The target was a DUF356 domain-containing protein from Archaea, possibly represented here by a single domain. The site engaged by the binder, a 123-residue nanobody (VHH), comprised a helix, neighboring β-strands and a short loop.

Target sequence: MFLTSIMKKIKGDEEGVIIAFRNKPKTESKDMKRFCNRLYGYRDHSQKGKYIYERKGLLDEIPNILINPIRSIIIVKKNDAEKILEFLKEFDAEVFFKEIKLQKEDLEKLENHKP

Starting nanobody sequence: EVQLVESGGGLVQPGRSLTLSCAASGFTSDVALPGWYRQAPGKQRELVAAIVLGVTIYADSVKGRFTISRDNAKNSIYLQMNSLRPEDTALYYCAKNADGQFISFKRLTFDYWGQGTQVTVSS

Predicted complex (target, then binder):
């Protein structure tokens, strides 16, 4: 089996999705903190701050392009979009999404994403 | 133009199954929000099921019994209805949202509607 044949079965061009989201007006600050912690991750302090742990969020586990400084616009591969949308549904966030064709730069960023 | 044509309705006995089909034309994108609504006599139209880019949404009354699906090759949207009950009797509409809008998963809105297909569950 040629390596080239295997690479042809794994499509090089990927369809992507751009996702913008916003929380509803008047979302309580505790719910917003939980949303951000679960999406972006956070630093956890234990034993009166003696230890600092990095807690991974959803965007640490899914290859993504996060649009700074807004951070509420995300580009992912199409196959990963469902996971993001299910998270947003859990928090009753409002969403916009549109299917896009990933450009070479986008694919490079997504494939170089570090967990 | 987007056109939505439902089929597969009919008279069935309680506990039986039925598959509704919606032939869609004029779709320009796979991310369109297909859905099924129903309206029983004297009641408001209610959401039954929808697909939001692979995420499925069901009314509580049909969860576990109904399954929405899509076949992009046939431009078709399906509703598999199992364990039908008399309260499922309604006119069933296929619907589609235009993409490019912010949505709320709890308050989906749809821009295009079919004419409906009648489902009657009776002994």
């Amino acid at each position: 089996m040629f390596l080239t044949s295997i690479m042809k079965k794994i499509k090089g061009d990927e369809e992507g999705v751009i996702i913008a989201f916003r929380n509803k007006p008047k979302t309580e600050s505790k719910d917003m903190k939980r949303f951000c912690n679960r999406l972006y991750g956070y630093r956890d302090h234990s034993q009166k701050g003696k230890y600092i742990y990095e807690r991974k969020g959803l965007l640490d586990e899914i290859p993504n392009i996060l649009i700074n400084p807004i951070r509420s616009i995300i580009i992912v591969k199409k196959n990963d979009a469902e996971k993001i949308l299910e998270f947003l549904k859990e928090f009753d966030a409002e969403v916009f999404f549109k299917e896009i064709k990933l450009q070479k730069e986008d694919l490079e960023k997504l494939e170089n994403h570090k967990p | 133009e987007v056109q939505l044509v439902e089929s597969g309705g009919g008279l069935v006995q309680p506990g039986r199954s039925l598959t509704l089909s919606c032939a869609a034309s004029g779709f320009t994108s796979d991310v369109a929000l297909p859905g099924w609504y129903r309206q029983a006599p004297g009641k408001q139209r209610e959401l039954v099921a929808a697909i939001v880019l692979g995420v499925t949404i069901y009314a509580d009354s049909v969860k576990g019994r109904f399954t929405i699906s899509r076949d992009n090759a046939k431009n078709s949207i399906y509703l598999q209805m199992n364990s039908l009950r008399p309260e499922d009797t309604a006119l069933y509409y296929c619907a589609k949202n235009a993409d490019g809008q912010f949505i709320s998963f709890k308050r989906l809105t749809f821009d295009y509607w079919g004419q409906g297909t009648q489902v009657t569950v009776s002994s």

All structures and binding outcomes described here were computed, and none was measured experimentally. Residues are numbered sequentially along each chain, without an antibody numbering scheme.

On the target, the helical part of the site ran from K78 to K89, and loop residues D92 and A93 led into a strand spanning E94 to E99. Further strand residues lay between E15 and R22. Each mutation was made in the best design so far, termed the reference, and compared with it.

## Trial 1: L33I

Binder L33, in CDR1, rested against target F97. Our calculations indicated that L33I favored complex formation, and it was carried forward. Isoleucine kept the F97 contact, while binder F105 gained one with target L88. The β-branched side chain may have adjusted how the nanobody sat while preserving a hydrophobic partner for the aromatic ring.

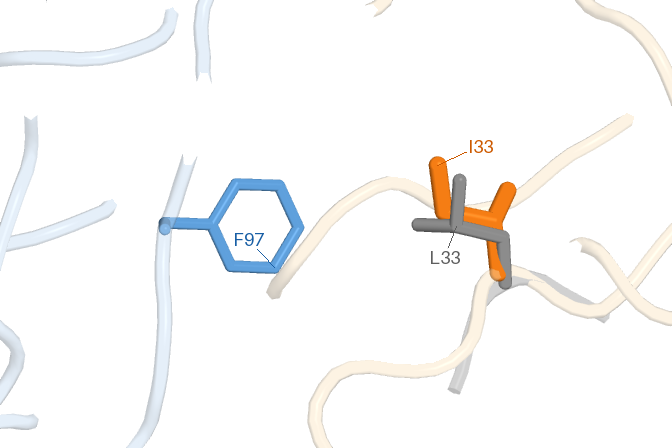
L33I beside target F97, with the old side chain in gray, the new one in orange and the target residue in blue. The close-ups each come from a single predicted structure, whose polar contacts are dashed; the text follows the consensus of the predictions, so the two can differ.

## Trial 2: S29G

Binder S29, in CDR1, had no consistent contact with the target. The S29G variant was predicted to bind about as well as the reference, which was retained. Glycine was likewise unengaged, suggesting that the serine hydroxyl contributed little in this background.

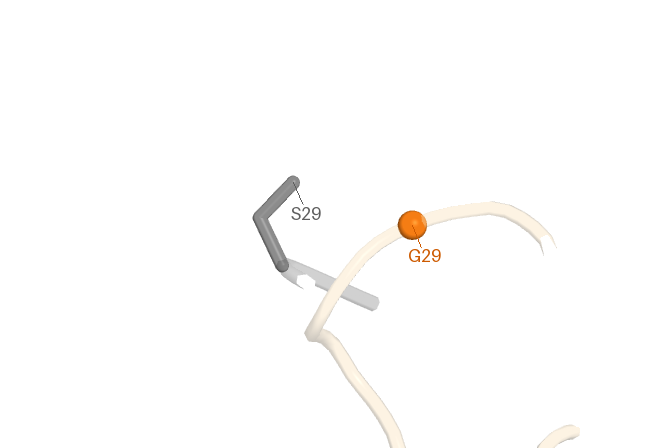
S29G, with the old binder superposed on the new pose and no target residue near enough to draw.

## Trial 3: S104E

Binder S104, in CDR3, only grazed target K24 and D92. We judged S104E a loss for predicted binding. The variant could not be placed reliably on the target, so its contacts were unknown. A longer, acidic side chain may have been crowded here or repelled by D92, despite the nearby lysine.

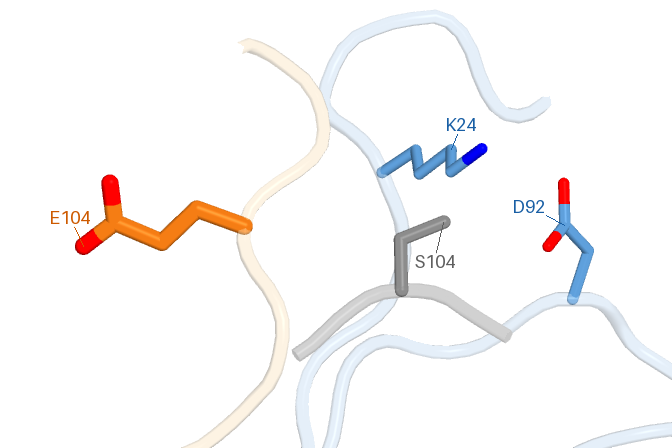
S104E superposed on the earlier design's pose, with target K24 and D92.

## Trial 4: G100L

Binder G100, in CDR3, made marginal contact with target F96. Modelling marked G100L as a likely looser binder than the reference. No dependable binding geometry emerged. Glycine may have let the loop approach the target strand more closely than a residue with a side chain could.

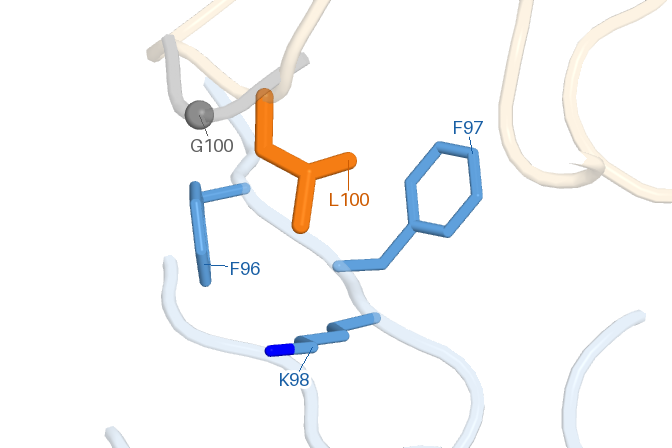
G100L with target F96, F97 and K98.

## Trial 5: V55A

Binder V55, in CDR2, lay against E82, L85 and E86 of the target helix. The calculations indicated that V55A disfavored complex formation. The orientation of the variant was uncertain. Removing two methyl groups plausibly left too little nonpolar surface to cover L85 and the aliphatic portions of the glutamates.

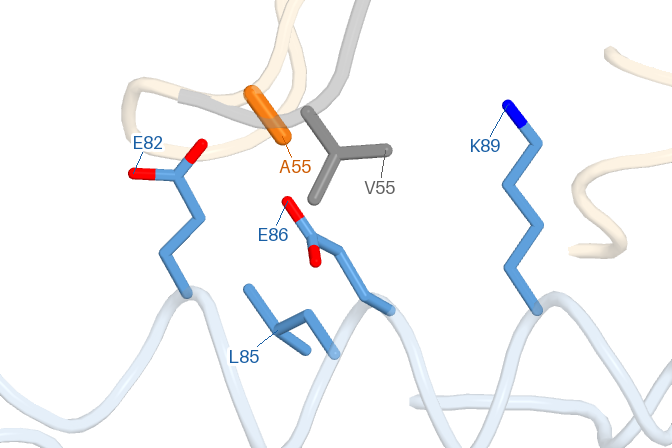
V55A with target E82, L85, E86 and K89.

## Trial 6: G54N

Binder G54, in CDR2, lightly brushed target E82. The G54N variant was essentially no different from the reference in predicted binding and was not adopted. Asparagine made fuller contact with E82, but the benefit of touching this polar side chain may have been offset by the cost of displacing water.

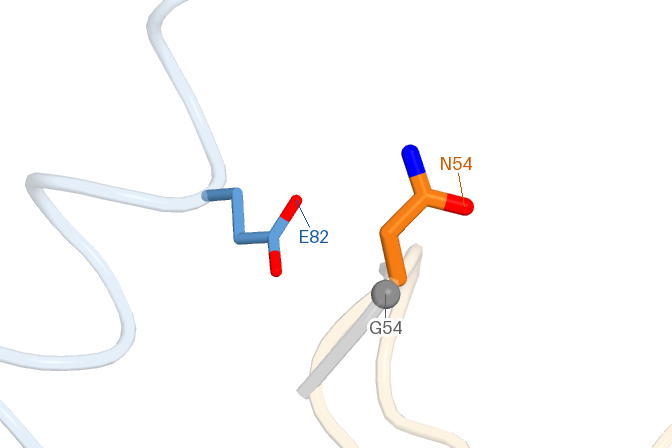
G54N beside target E82.

## Trial 7: V31L

Binder V31, in CDR1, sat against target F97, K98 and E99. We judged V31L neutral for predicted binding, and valine was retained. Leucine contacted the same residues, so its additional carbon was apparently accommodated without reaching anything new.

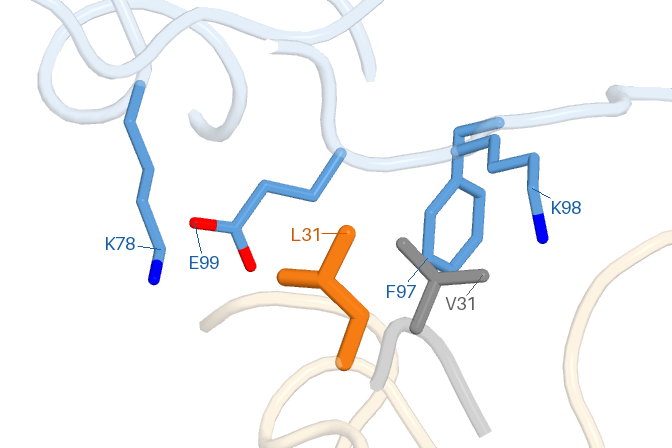
V31L with target K78, F97, K98 and E99.

## Trial 8: S104G

S104G removed the binder side chain that skimmed target K24 and D92. Modelling marked the variant as likely to bind far more loosely than the reference. Its position on the target could not be assigned with confidence. Since both glutamate and glycine fared poorly, serine may have supported the shape of CDR3, being small enough to fit yet less flexible than glycine.

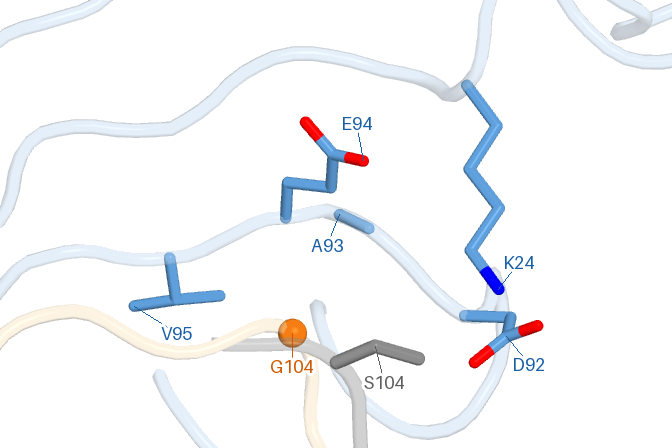
S104G with target K24, D92, A93, E94 and V95.

## Trial 9: F102W

Binder F102, in CDR3, covered a patch formed by target A20, F21, R22, E94, V95 and F96. Our calculations indicated that F102W favored complex formation, making L33I+F102W the reference. Tryptophan contacted the same residues, and binder K106 gained a salt bridge with target D92. The broader indole ring probably covered this surface, which spanned two strands, more completely.

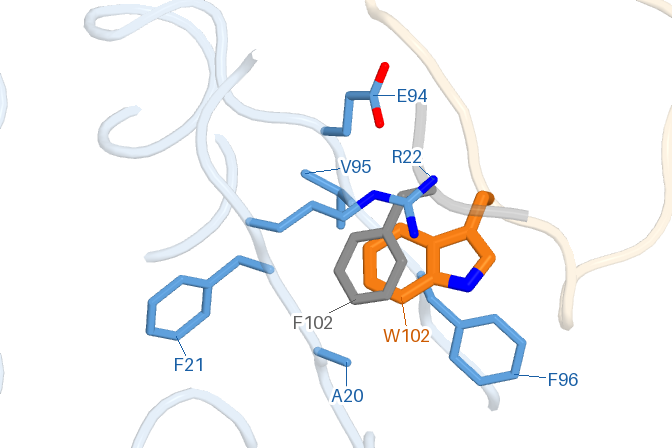
F102W with target A20, F21, R22, E94, V95 and F96.

## Trial 10: A98E

Binder A98, in CDR3, made no persistent target contact. The A98E variant was predicted to be a stronger binder, and L33I+A98E+F102W became the reference. Glutamate also lacked a regular partner on the target, but in CDR1, S29 gained a hydrogen bond and D30 a backbone hydrogen bond, both to target E99. An indirect effect on loop positioning was possible, although contacts at the mutated position did not explain the gain.

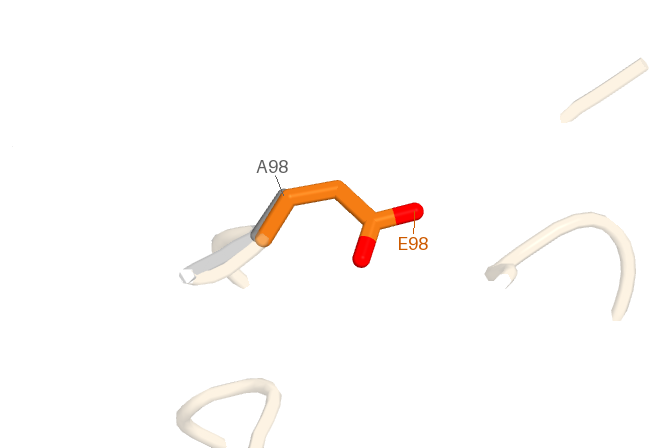
A98E, with no target residue near enough to draw.

## Trial 11: W102F

W102F restored the original binder residue where tryptophan lay across target A20 to R22 and E94 to F96. We judged the reversion a loss for predicted binding. Phenylalanine kept most of the patch but no longer reached target F21, consistent with an advantage for the larger ring in this background too.

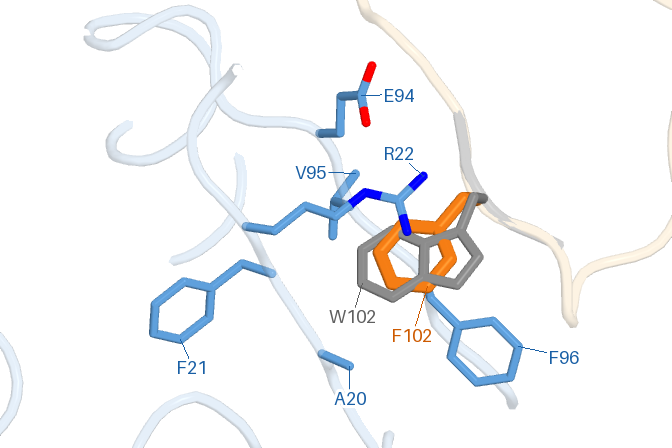
W102F with target A20, F21, R22, E94, V95 and F96.

## Trial 12: V31F

In the current reference, binder V31 nestled against target K78, F97 and E99. Modelling marked V31F as a much looser binder. Phenylalanine touched K78 and E99 but lost F97, and neighboring binder D30 lost both its salt bridge with K78 and its backbone hydrogen bond to E99. Given that leucine had been tolerated, the rigid ring probably exceeded the available space and displaced CDR1.

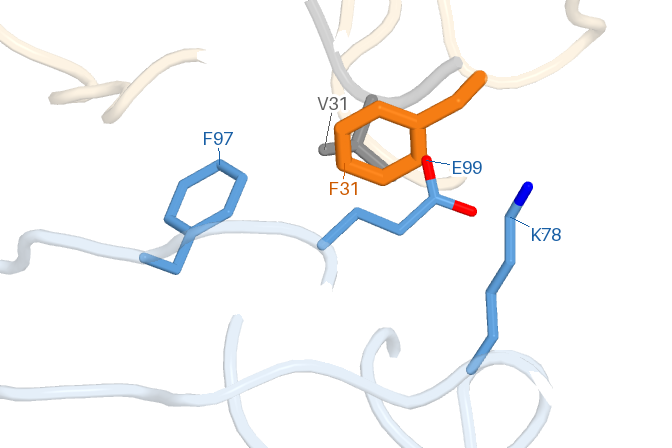
V31F with target K78, F97 and E99.

## Trial 13: Q101L

Binder Q101, in CDR3, made only glancing contact with target V95, F96 and F97. The calculations indicated that Q101L disfavored complex formation. Leucine remained just as peripheral, while binder D30 moved away from the like-charged target E15 and lost its backbone hydrogen bond to target E99. The added hydrophobicity thus brought no new packing, and the lost bond may have contributed to the decline.

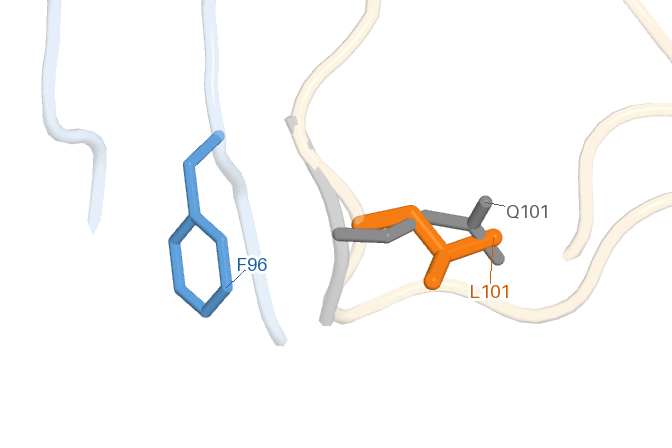
Q101L beside target F96.

## Trial 14: G100E

Binder G100 now formed a main-chain hydrogen bond with the backbone of target F97. The G100E variant was predicted to be a weaker binder than the reference. Glutamate contacted target F96 and formed a salt bridge with target K98, and binder T56 gained a backbone hydrogen bond to target K89. However, the bond to F97 disappeared, as did the backbone hydrogen bond from binder D30 to target E99 and the packing of binder V31 and D99 against target K78 and F97, respectively. Together with G100L, this suggested that close backbone approach mattered more here than added side-chain interactions.

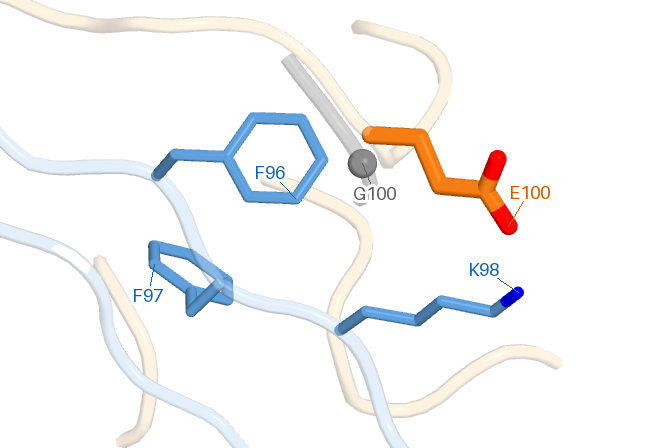
G100E with target F96, F97 and K98.

## Trial 15: W102E

W102E placed an acidic residue where the binder's indole spanned target A20 to R22 and E94 to F96. We judged it a large loss for predicted binding. Glutamate formed a salt bridge with R22 but lay near the like-charged E94 and gave up the ring's packing. Binder T56 gained a backbone hydrogen bond to target K89, whereas binder D30 lost its own to target E99. The ion pair apparently could not replace broad aromatic coverage.

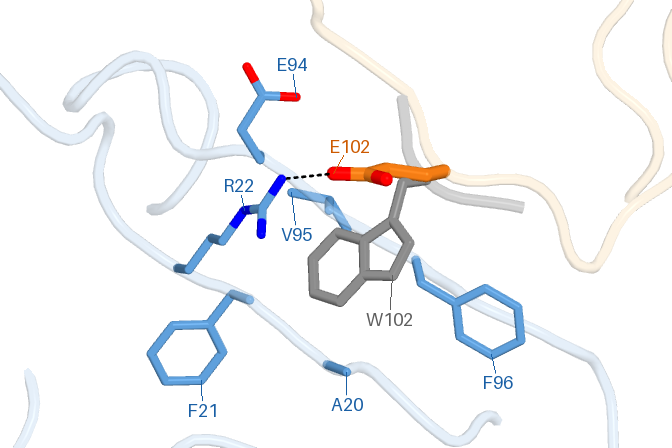
W102E with target A20, F21, R22, E94, V95 and F96.

## Trial 16: F105T

Binder F105, in CDR3, contacted L85, L88 and K89 on the target helix and V95 on the adjacent strand. Modelling marked F105T as likely to bind far more loosely than the reference. No reliable arrangement of the complex was obtained. Threonine was probably too short and too polar to bridge the largely hydrophobic surface between helix and strand.

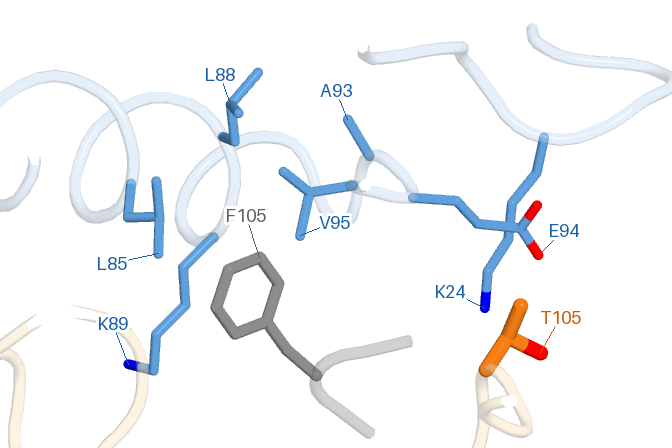
F105T superposed on the earlier design's pose, with target residues including L85, L88, K89 and V95.

## Trial 17: W102V

W102V substituted a small aliphatic side chain for the binder tryptophan covering target A20 to R22 and E94 to F96. Our calculations indicated that it strongly disfavored complex formation. Valine made only a hydrogen bond between its backbone and that of target V95. Binder D30 also lost its backbone hydrogen bond to target E99, and binder V31 its contact with target K78. Hydrophobicity alone therefore seemed insufficient at a position where tryptophan outperformed phenylalanine and both nonaromatic residues fell far behind.

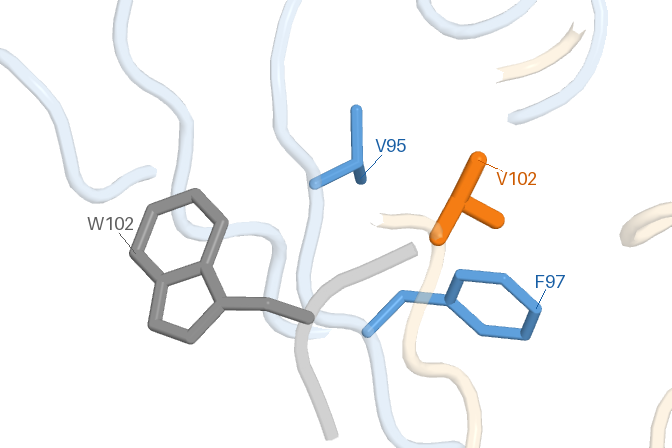
W102V, with the old binder superposed on the new pose and target V95 and F97 drawn.

## Final design and target preferences

The best design was L33I+A98E+F102W. It was predicted to bind far better than the starting nanobody, and its interface was modelled with confidence.

Final nanobody sequence: EVQLVESGGGLVQPGRSLTLSCAASGFTSDVAIPGWYRQAPGKQRELVAAIVLGVTIYADSVKGRFTISRDNAKNSIYLQMNSLRPEDTALYYCAKNEDGQWISFKRLTFDYWGQGTQVTVSS

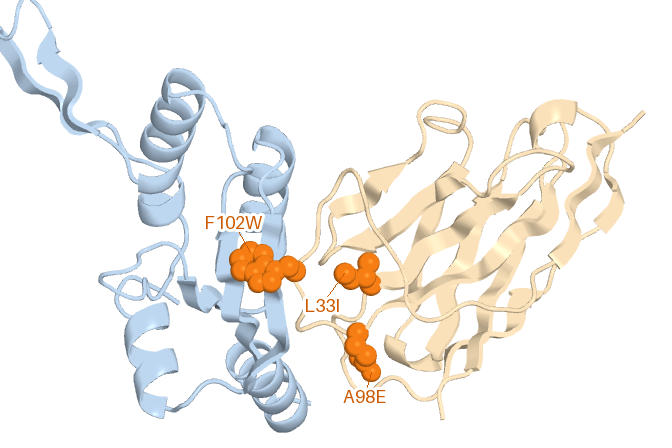
The final complex, with the target in pale blue, the binder in pale orange and the side chains that differ from the start as orange spheres.

The predictions favored two aromatic anchors in the binder's CDR3: tryptophan at position 102, across the target strands bearing F21 and F96, and phenylalanine at 105, between the target helix and V95. Alongside them, binder G100 and I103 paired with the backbone of target F97 and V95, respectively. Glycine at 100, glutamine at 101 and serine at 104 were preferred to every replacement tried. Glutamate at binder position 98 helped, apparently indirectly.

In the other loops, the models favored medium-sized aliphatic residues: isoleucine at 33 and valine or leucine at 31 against target F97, and valine at 55 against the helix. Binder V52 and L53 extended this hydrophobic surface, and binder D30 and D99 formed salt bridges with target K78 and K98, although none of these positions was varied. Binder positions 29 and 54 each tolerated the one substitution tried.

The predictions argued against shrinking the aromatic anchors or V55, placing an aromatic ring at position 31, or exchanging close packing and backbone pairing for a new salt bridge.